# Designing an antibody Fv against an Aquirufa DUF86 protein

The target is a DUF86 domain-containing protein from Aquirufa. Its site is mostly helical, with adjoining loops, and mixes nonpolar and charged side chains.

Target sequence: MKTSTPSSKERIEHILLAINKIQQYTADHTLQTFLNDPKTVEACLFNFTIIGEASLLIDKSLLEKIEYPWYKVKAFRNFILHEYHAIKMDVIWDTTVVVIPELKLVILALKSL

Starting Fv: VH: EVKLEESGGGLVQPGGSMKLSCAASGFPFEILRMDWVRQSPEKGLEWVAEIHLFTRSGAIHYAESVKGRFTVSRDDSKSSVYLQMNSLRAEDTGIYYCSGNKFQYWGQGTLVTVSA VL: QVVLTQSPGIMSASPGEKVTITCSASSSVDSMYWFQQKPGTSPKLWIYSTSNLESGVPARFRGSGSGTSYSLTISRMEAEDAATYYCQQNYNYPRTFGGGTKLEIK

Folding the sequences together gives this model.
């Protein structure tokens, strides 16, 4: 059985799915309940790595059509994978509530191209 | 080892301008939120400005007392944050700290004195 | 803006004494951050997200609270704990600090 490599459009859908999962998992949380729910924290971290990995594999020509610091998305994924023990979970909460909504708009714009 | 080092402080007359720099090393600067905080005997610790890591929406925020006069910026290639201060007033006098990652890291501060 | 009011402004404690410093917010916040500052030095993050001790902070420190009421507690005062302690909120803009509590050793 062969598997095909996902296209850039399919990877955009993977990113949107990961964003939606992060938002769903945190919708009824406060910072305090989030920090006391390690399963949810870890599920969010995993979905952040999916976002970073999928963004690395989208055609550069497509990513360049939207001005966004994609190198930071890669850097965040690398930090999670290699040094997540150094990341404070309240910073992950900030990323969820501040950054994810902005990234979602960027990814939706990318999808519409 | 994480280091933050502010520079550029000194004496300046009211109405003058000054640019502060903060050089960072020992951490992944490009994914960290950076803030400027000042301290004076009269007002204690006072948040001044903040610049976020993912900033298409430009999550740059200022204290009301400095809006329109101060501009924060960052240069990830130099691991540096800057604070351009214009139209300085006596009440801007204080020690200016740069701080990183939700106030986890602090520099040693640079003194800004606004006096005739 | 969220005004943080610390109490007391100044206090003294003998070695071994329990110390409690309070921080009252003018409106609800999701967490509180605490900083220790000694004369001539920068503030140091001491307690983050209400109850988590920063690396290197002695276990005798504890943070607690919710909503508008937060506290920092030292179970048994030691001489090295003499410092000024600030609370700080990251929930709303502008970010705000409390006025500080100067803790002295008797």

Binder residues carry a VH or VL label and are numbered sequentially along each chain; unlabelled residues belong to the target. All structures and binding changes here are computed predictions, not measurements. Each design is made from, and compared with, the best so far, called the parent.

## VH Arg33Lys and VH Asn101Met

Swapping VH Arg33 in CDR-H1 for lysine and VH Asn101 in CDR-H3 for methionine reduces predicted binding. Neither this design nor the starting Fv is placed reliably on the target, so contacts cannot explain why.

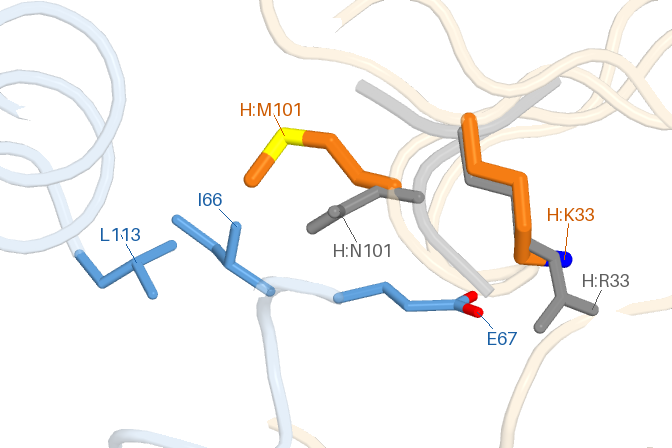
VH Arg33Lys and VH Asn101Met near target Ile66, Glu67 and Leu113, with the old binder laid onto the new pose, old side chains gray, new ones orange and target residues blue. These views use one predicted model apiece and draw its polar contacts as dashes; only those that persist from model to model count as bonds in the text.

## VH Leu53Gln

VH Leu53Gln, in CDR-H2, has a negative predicted effect. A polar amide replaces a hydrocarbon side chain, and the Fv's position remains uncertain.

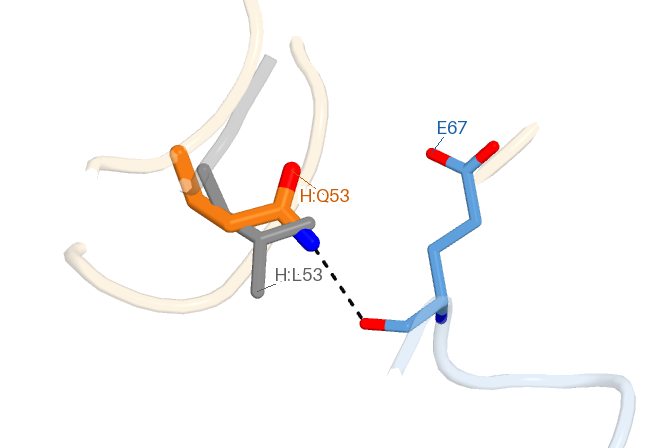
VH Leu53Gln near target Glu67, with the old binder laid onto the new pose.

## VH Leu53Gly

Removing the same side chain with VH Leu53Gly also lowers predicted binding. There is still no dependable interface to interpret, and the starting Fv remains the parent.

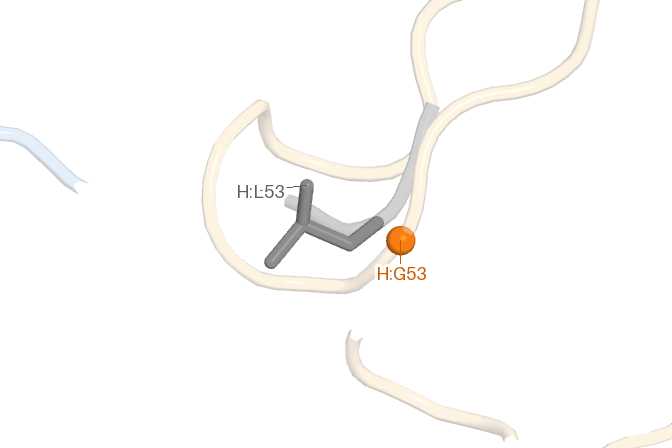
VH Leu53Gly, with the old binder laid onto the new pose and no target residue near enough to draw.

## VH Lys102Leu

With VH Lys102Leu in CDR-H3, predicted binding is greatly improved. The Fv now takes a defined position, with the leucine against target Asp90, Val91 and Asp94. Lysine might seem the natural partner for aspartates, but leucine's shape probably suits Val91 and the carbon portions of its acidic neighbours. This design becomes the parent.

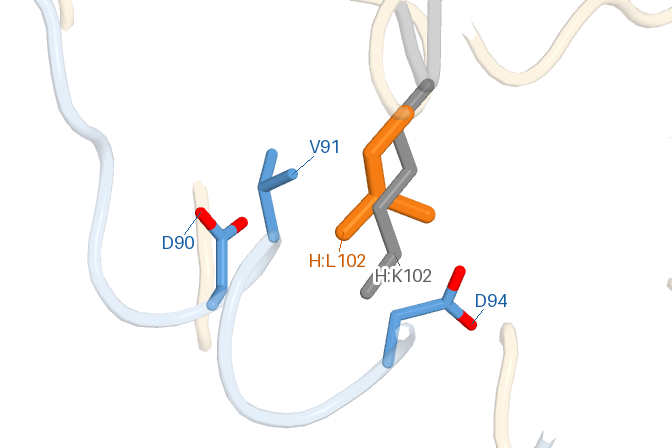
VH Lys102Leu beside target Asp90, Val91 and Asp94.

## VH Phe29Ser

VH Phe29Ser, in CDR-H1, reduces predicted binding. The phenylalanine has no consistent target contact, and the serine only grazes Ala75. Although contacts appear elsewhere, VH Phe27 leaves target Phe79, and VH Ile31 leaves target Ala75 and Phe76, suggesting that the swap shifts the loop. The parent stays.

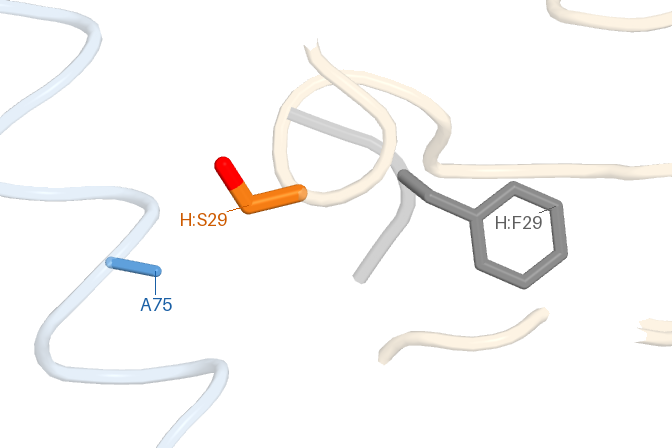
VH Phe29Ser beside target Ala75.

## VH Phe29Ser and VH His52Tyr

Pairing VH Phe29Ser with VH His52Tyr in CDR-H2 gives a positive predicted effect. The tyrosine keeps histidine's hydrogen bond to target Asp94 and its contact with Val98, while trading packing on Val99 for packing on Asp94. VH Ser29 now rests against target Tyr71, and both it and VH Ile31 form backbone hydrogen bonds to target Lys72.

Since the serine alone is unfavorable, the tyrosine makes the difference in this background, perhaps by changing how the loops sit. Both swaps are carried forward.

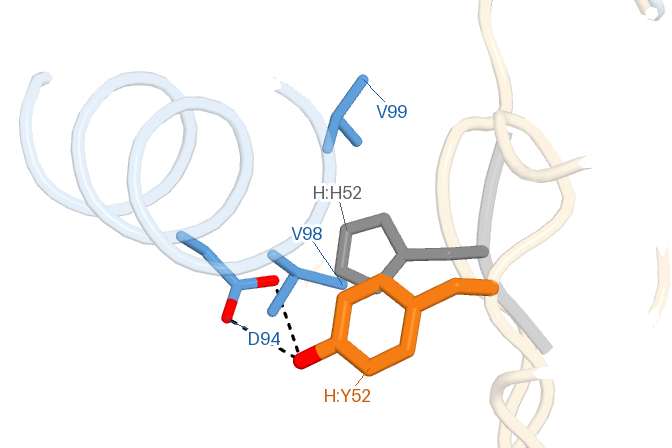
VH His52Tyr beside target Asp94, Val98 and Val99.

## VL Asp30Asn and VL Tyr48Glu

VL Asp30Asn in CDR-L1 and VL Tyr48Glu in the framework sharply reduce predicted binding. The aspartate lies against target Leu31 and has a backbone hydrogen bond to Gln32; asparagine merely brushes them. The glutamate keeps tyrosine's contact with target Lys88 and adds a salt bridge, but brings negative charge near Asp90. Either swap could be responsible, and neither is kept.

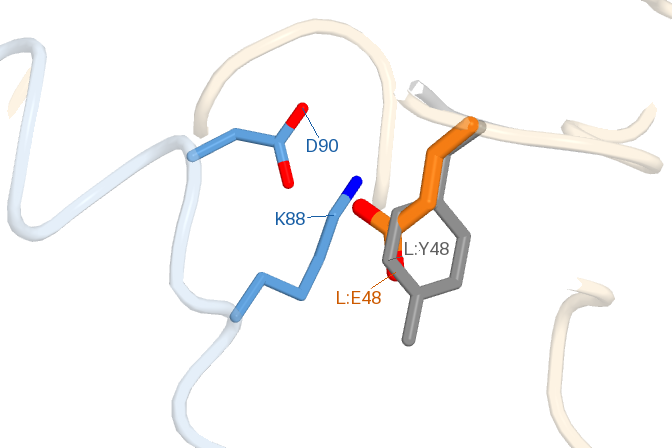
VL Tyr48Glu beside target Lys88 and Asp90.

## VL Tyr33Gly

For VL Tyr33Gly in CDR-L1, the predicted effect is negative. Tyrosine both packs against and hydrogen-bonds to target Asp90, and glycine does neither. That loss probably outweighs a new contact between VL Ser49 and target Leu35, and the tyrosine stays.

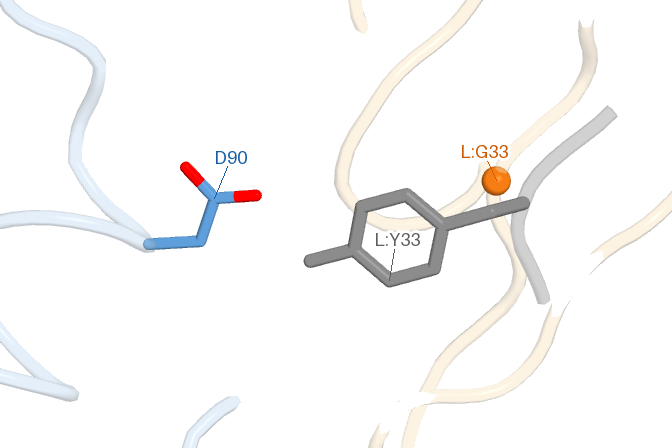
VL Tyr33Gly beside target Asp90.

## VH Pro28Thr, VH Phe54Met and VL Tyr48Asp

Together, VH Pro28Thr, VH Phe54Met and VL Tyr48Asp leave predicted binding essentially unchanged. Threonine gains a backbone hydrogen bond to target Lys72, which proline hardly reaches. In CDR-H2, VH Phe54 nestles among target Tyr68, Lys72, Val73, Phe76, Thr95 and Val99; methionine loses the packing on Tyr68 and Thr95 but adds a backbone hydrogen bond to Tyr68. The aspartate replaces packing on target Lys88 with a salt bridge, close to the like charge of Asp90. Gains and losses may cancel, and the parent is retained.

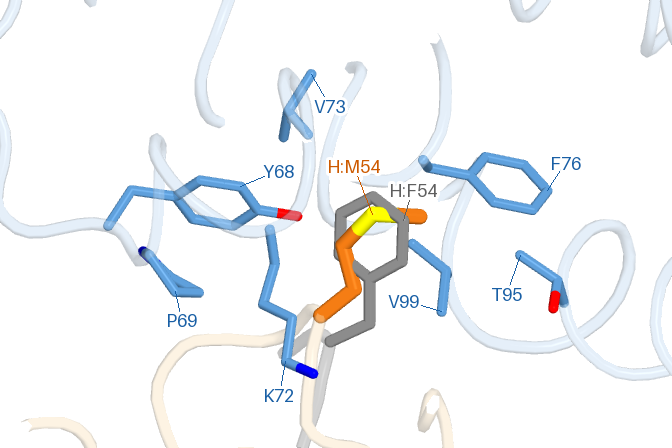
VH Phe54Met among target Tyr68, Lys72, Val73, Phe76, Thr95 and Val99.

## VH Pro28Ser, VH Leu32Phe and VH Gln104Ala

Combining VH Pro28Ser, VH Leu32Phe and VH Gln104Ala improves predicted binding. In CDR-H1, leucine reaches only target Phe76, whereas the broader phenylalanine spans Lys72, Ala75, Phe76 and Phe79, a largely nonpolar surface suited to a ring. Nearby, VH Glu30 gains a hydrogen bond to target His82 and no longer sits close to the like-charged Glu83.

Serine, like proline, only skims target Lys72, and alanine in CDR-H3 gives up glutamine's hydrogen bond to Lys88. This design alone cannot apportion the credit, and all three swaps pass into the new parent.

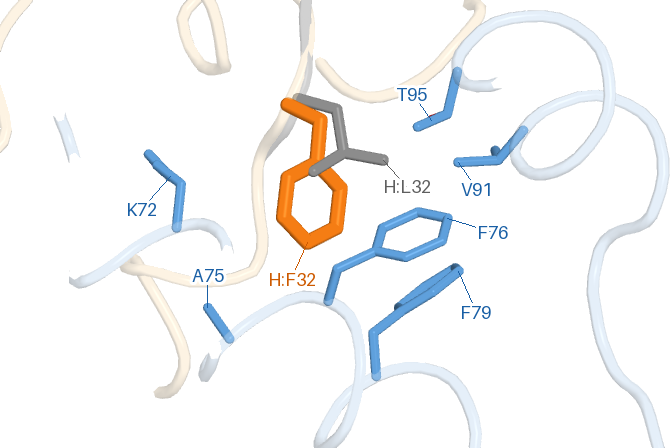
VH Leu32Phe beside target Lys72, Ala75, Phe76 and Phe79.

## VH Phe54Leu and VL Ser49Arg

VH Phe54Leu with VL Ser49Arg has a strongly negative predicted effect. Leucine loses the ring's packing on target Tyr68 and Thr95, but so does methionine in the earlier neutral design, so that is an incomplete explanation. In CDR-L2, arginine presses on target Leu35 and salt-bridges to Asp90, both of which serine scarcely meets. Meanwhile, target Asp94 loses its hydrogen bond from VH Tyr52 and its packing with VH Leu102. The new salt bridge may come at the cost of existing contacts, and both swaps are dropped.

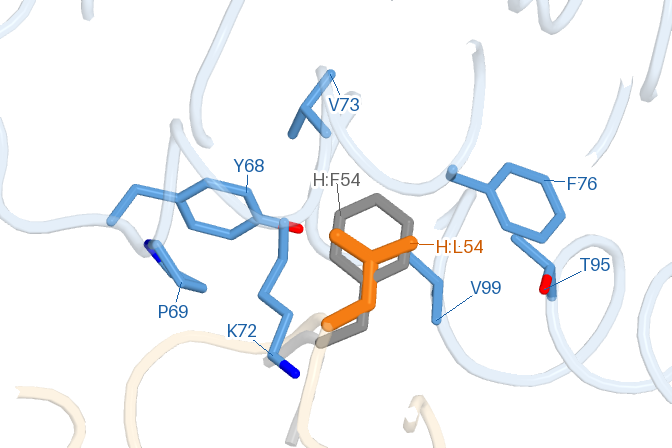
VH Phe54Leu among target Tyr68, Lys72, Val73, Phe76, Thr95 and Val99.

## VH Phe32Gly, VL Ser31Lys and VL Glu54Gln

After VH Phe32Gly, VL Ser31Lys and VL Glu54Gln, predicted binding falls steeply. The Fv can no longer be placed reliably, so only the parent's contacts offer clues. Glycine removes the ring lying on target Phe76 and Phe79, glutamine cannot form the salt bridge to Lys88, and lysine adds bulk and charge where serine grazes Leu31. None is kept.

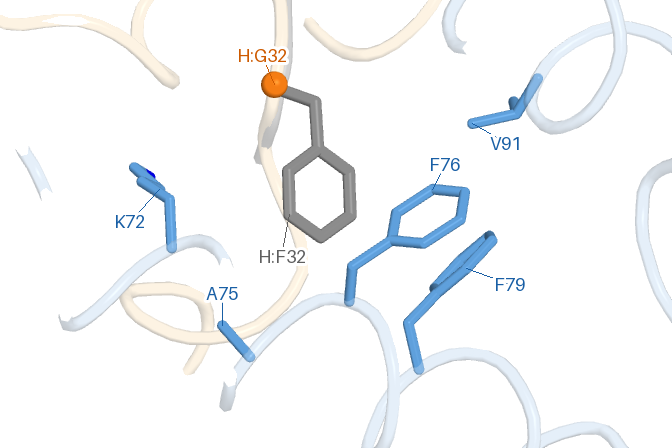
VH Phe32Gly laid onto the parent's pose, near target Lys72, Ala75, Phe76 and Phe79.

## VH Thr55Met, VL Tyr33Phe and VL Ser49Asp

The design with VH Thr55Met, VL Tyr33Phe and VL Ser49Asp shows greatly reduced predicted binding, again without a trustworthy pose. Phenylalanine lacks the hydroxyl for bonding to target Asp90, and the new aspartate could repel that same residue. Methionine enlarges a CDR-H2 side chain that lightly touches target Pro69, Val99 and Glu102. These possible causes cannot be separated, and the parent stands.

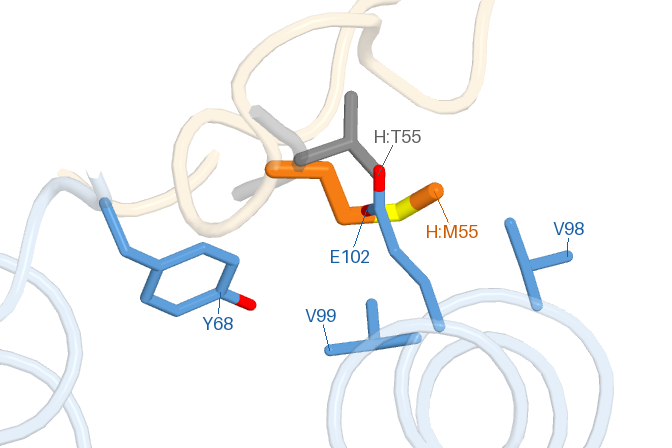
VH Thr55Met near target Tyr68, Val98, Val99 and Glu102.

## VH Arg56Pro and VH Leu102Ser

VH Arg56Pro and VH Leu102Ser have a large negative predicted effect. The CDR-H2 arginine lies along target Glu67 and Tyr68, with hydrogen bonds to Glu67 and Glu102; proline meets only Pro69. Serine hydrogen-bonds to target Asp90 and touches Lys88, but abandons leucine's packing on Val91 and Asp94. Both losses plausibly matter, and neither swap is retained.

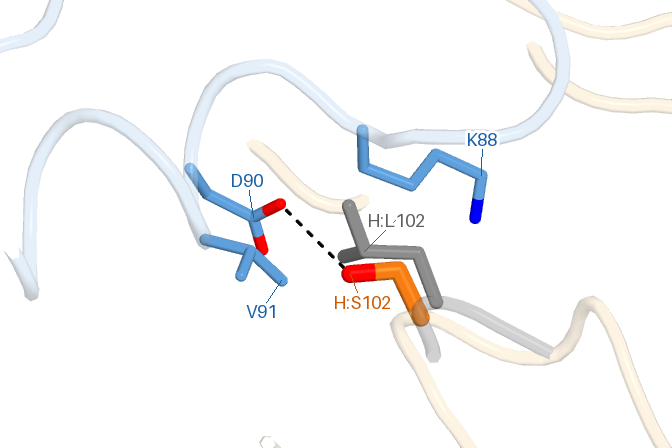
VH Leu102Ser near target Lys88, Asp90 and Val91, with the old binder laid onto the new pose.

## VH Tyr52Trp, VH Leu53Asp and VH Leu102Trp

With VH Tyr52Trp, VH Leu53Asp and VH Leu102Trp, predicted binding is reduced. VH Trp52 adds contact with target Val99 but loses the hydrogen bond to Asp94, while VH Trp102 gains one to Asp94 and leaves Asp90. The aspartate sits more closely against target Lys72 than leucine does. Elsewhere, VH Ser29 and VH Phe54 lose their packing on target Tyr71 and Tyr68, respectively, perhaps because the larger rings displace the loops. The parent is kept.

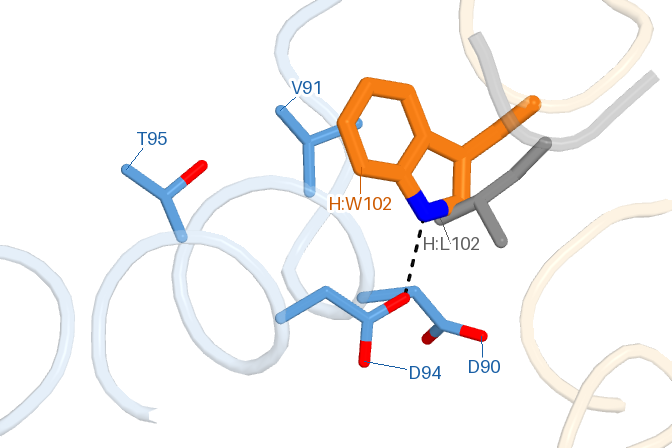
VH Leu102Trp beside target Asp90, Val91, Asp94 and Thr95.

## VH Phe32Leu

The single reversion VH Phe32Leu greatly reduces predicted binding. Leucine holds on to target Phe76 but misses Lys72, Ala75 and Phe79, and the hydrogen bond from VH Glu30 to target His82 disappears. This isolates VH Phe32 as an important contributor, probably through its wider coverage of the helix, and it stays in the parent.

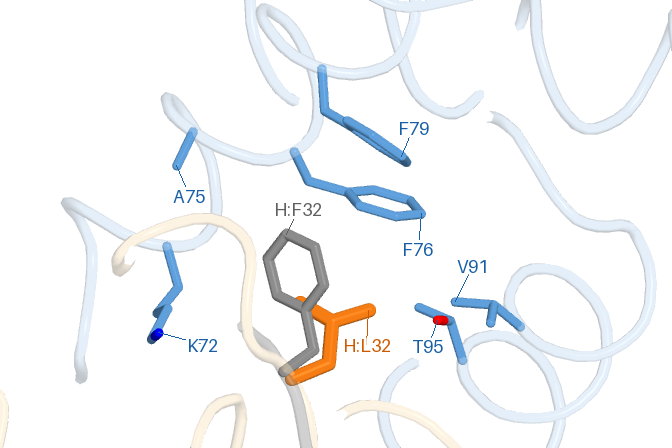
VH Phe32Leu beside target Lys72, Ala75, Phe76 and Phe79.

## VH Phe32Arg, VH Asn101Lys and VH Leu102Ile

For VH Phe32Arg, VH Asn101Lys and VH Leu102Ile, the predicted effect is strongly negative, and the pose becomes uncertain. Judging from the parent, arginine puts charge on the ring's nonpolar patch, lysine adds more where asparagine skims target Phe79 and Val91, and isoleucine changes the branching against Val91. Their individual costs are unknown, and none is carried forward.

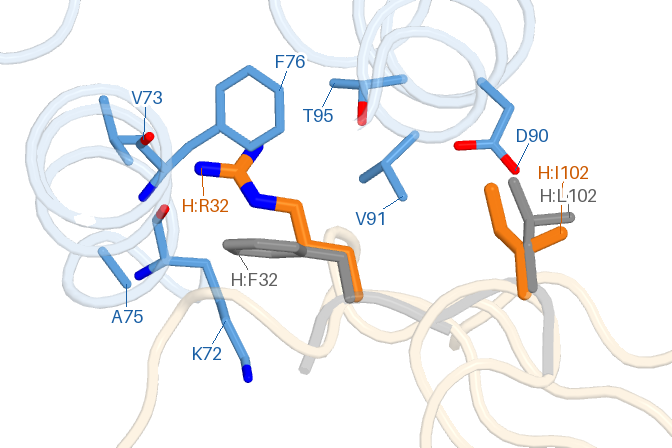
VH Phe32Arg and VH Leu102Ile laid onto the parent's pose, near target Lys72, Phe76, Asp90 and Val91.

## The final design

The best design overall carries Pro28Ser, Phe29Ser, Leu32Phe, His52Tyr, Lys102Leu and Gln104Ala, all in VH. Its predicted binding is greatly improved over the start, and its interface is modelled with confidence.

Final Fv: VH: EVKLEESGGGLVQPGGSMKLSCAASGFSSEIFRMDWVRQSPEKGLEWVAEIYLFTRSGAIHYAESVKGRFTVSRDDSKSSVYLQMNSLRAEDTGIYYCSGNLFAYWGQGTLVTVSA VL: QVVLTQSPGIMSASPGEKVTITCSASSSVDSMYWFQQKPGTSPKLWIYSTSNLESGVPARFRGSGSGTSYSLTISRMEAEDAATYYCQQNYNYPRTFGGGTKLEIK

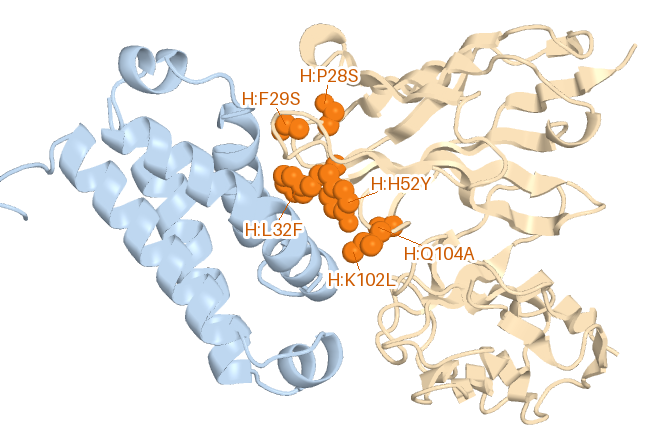
The final complex, with the target pale blue, the binder pale orange and side chains that differ from the start as orange spheres.

## What this target wants from a binder

The predictions favor well-fitted nonpolar side chains against the target's helices. The clearest cases are phenylalanine at VH 32, covering target Lys72, Ala75, Phe76 and Phe79, and leucine at VH 102, against target Asp90, Val91 and Asp94. VH Phe54 covers the patch around target Val73 and Val99, where methionine is tolerated in one combination.

Around this packing, they favor tyrosines that hydrogen-bond to the target's aspartates: VL Tyr33 to Asp90, and VH Tyr52, tested alongside VH Ser29, to Asp94. The final model also has salt bridges from VH Arg33 to target Asp94 and from VL Glu54 to target Lys88, with VH Arg56 along target Glu67 and Tyr68, though no single swap tests these.

The predictions argue against shrinking VH Phe32 or stripping away VL Tyr33. With less certainty, because the swaps come in groups, they disfavor charge at VH 32, serine at VH 102, and tryptophans at VH 52 and VH 102. No design that adds a salt bridge from VL 48 or VL 49 improves predicted binding, so a new charge pair needs weighing against the contacts it may disturb.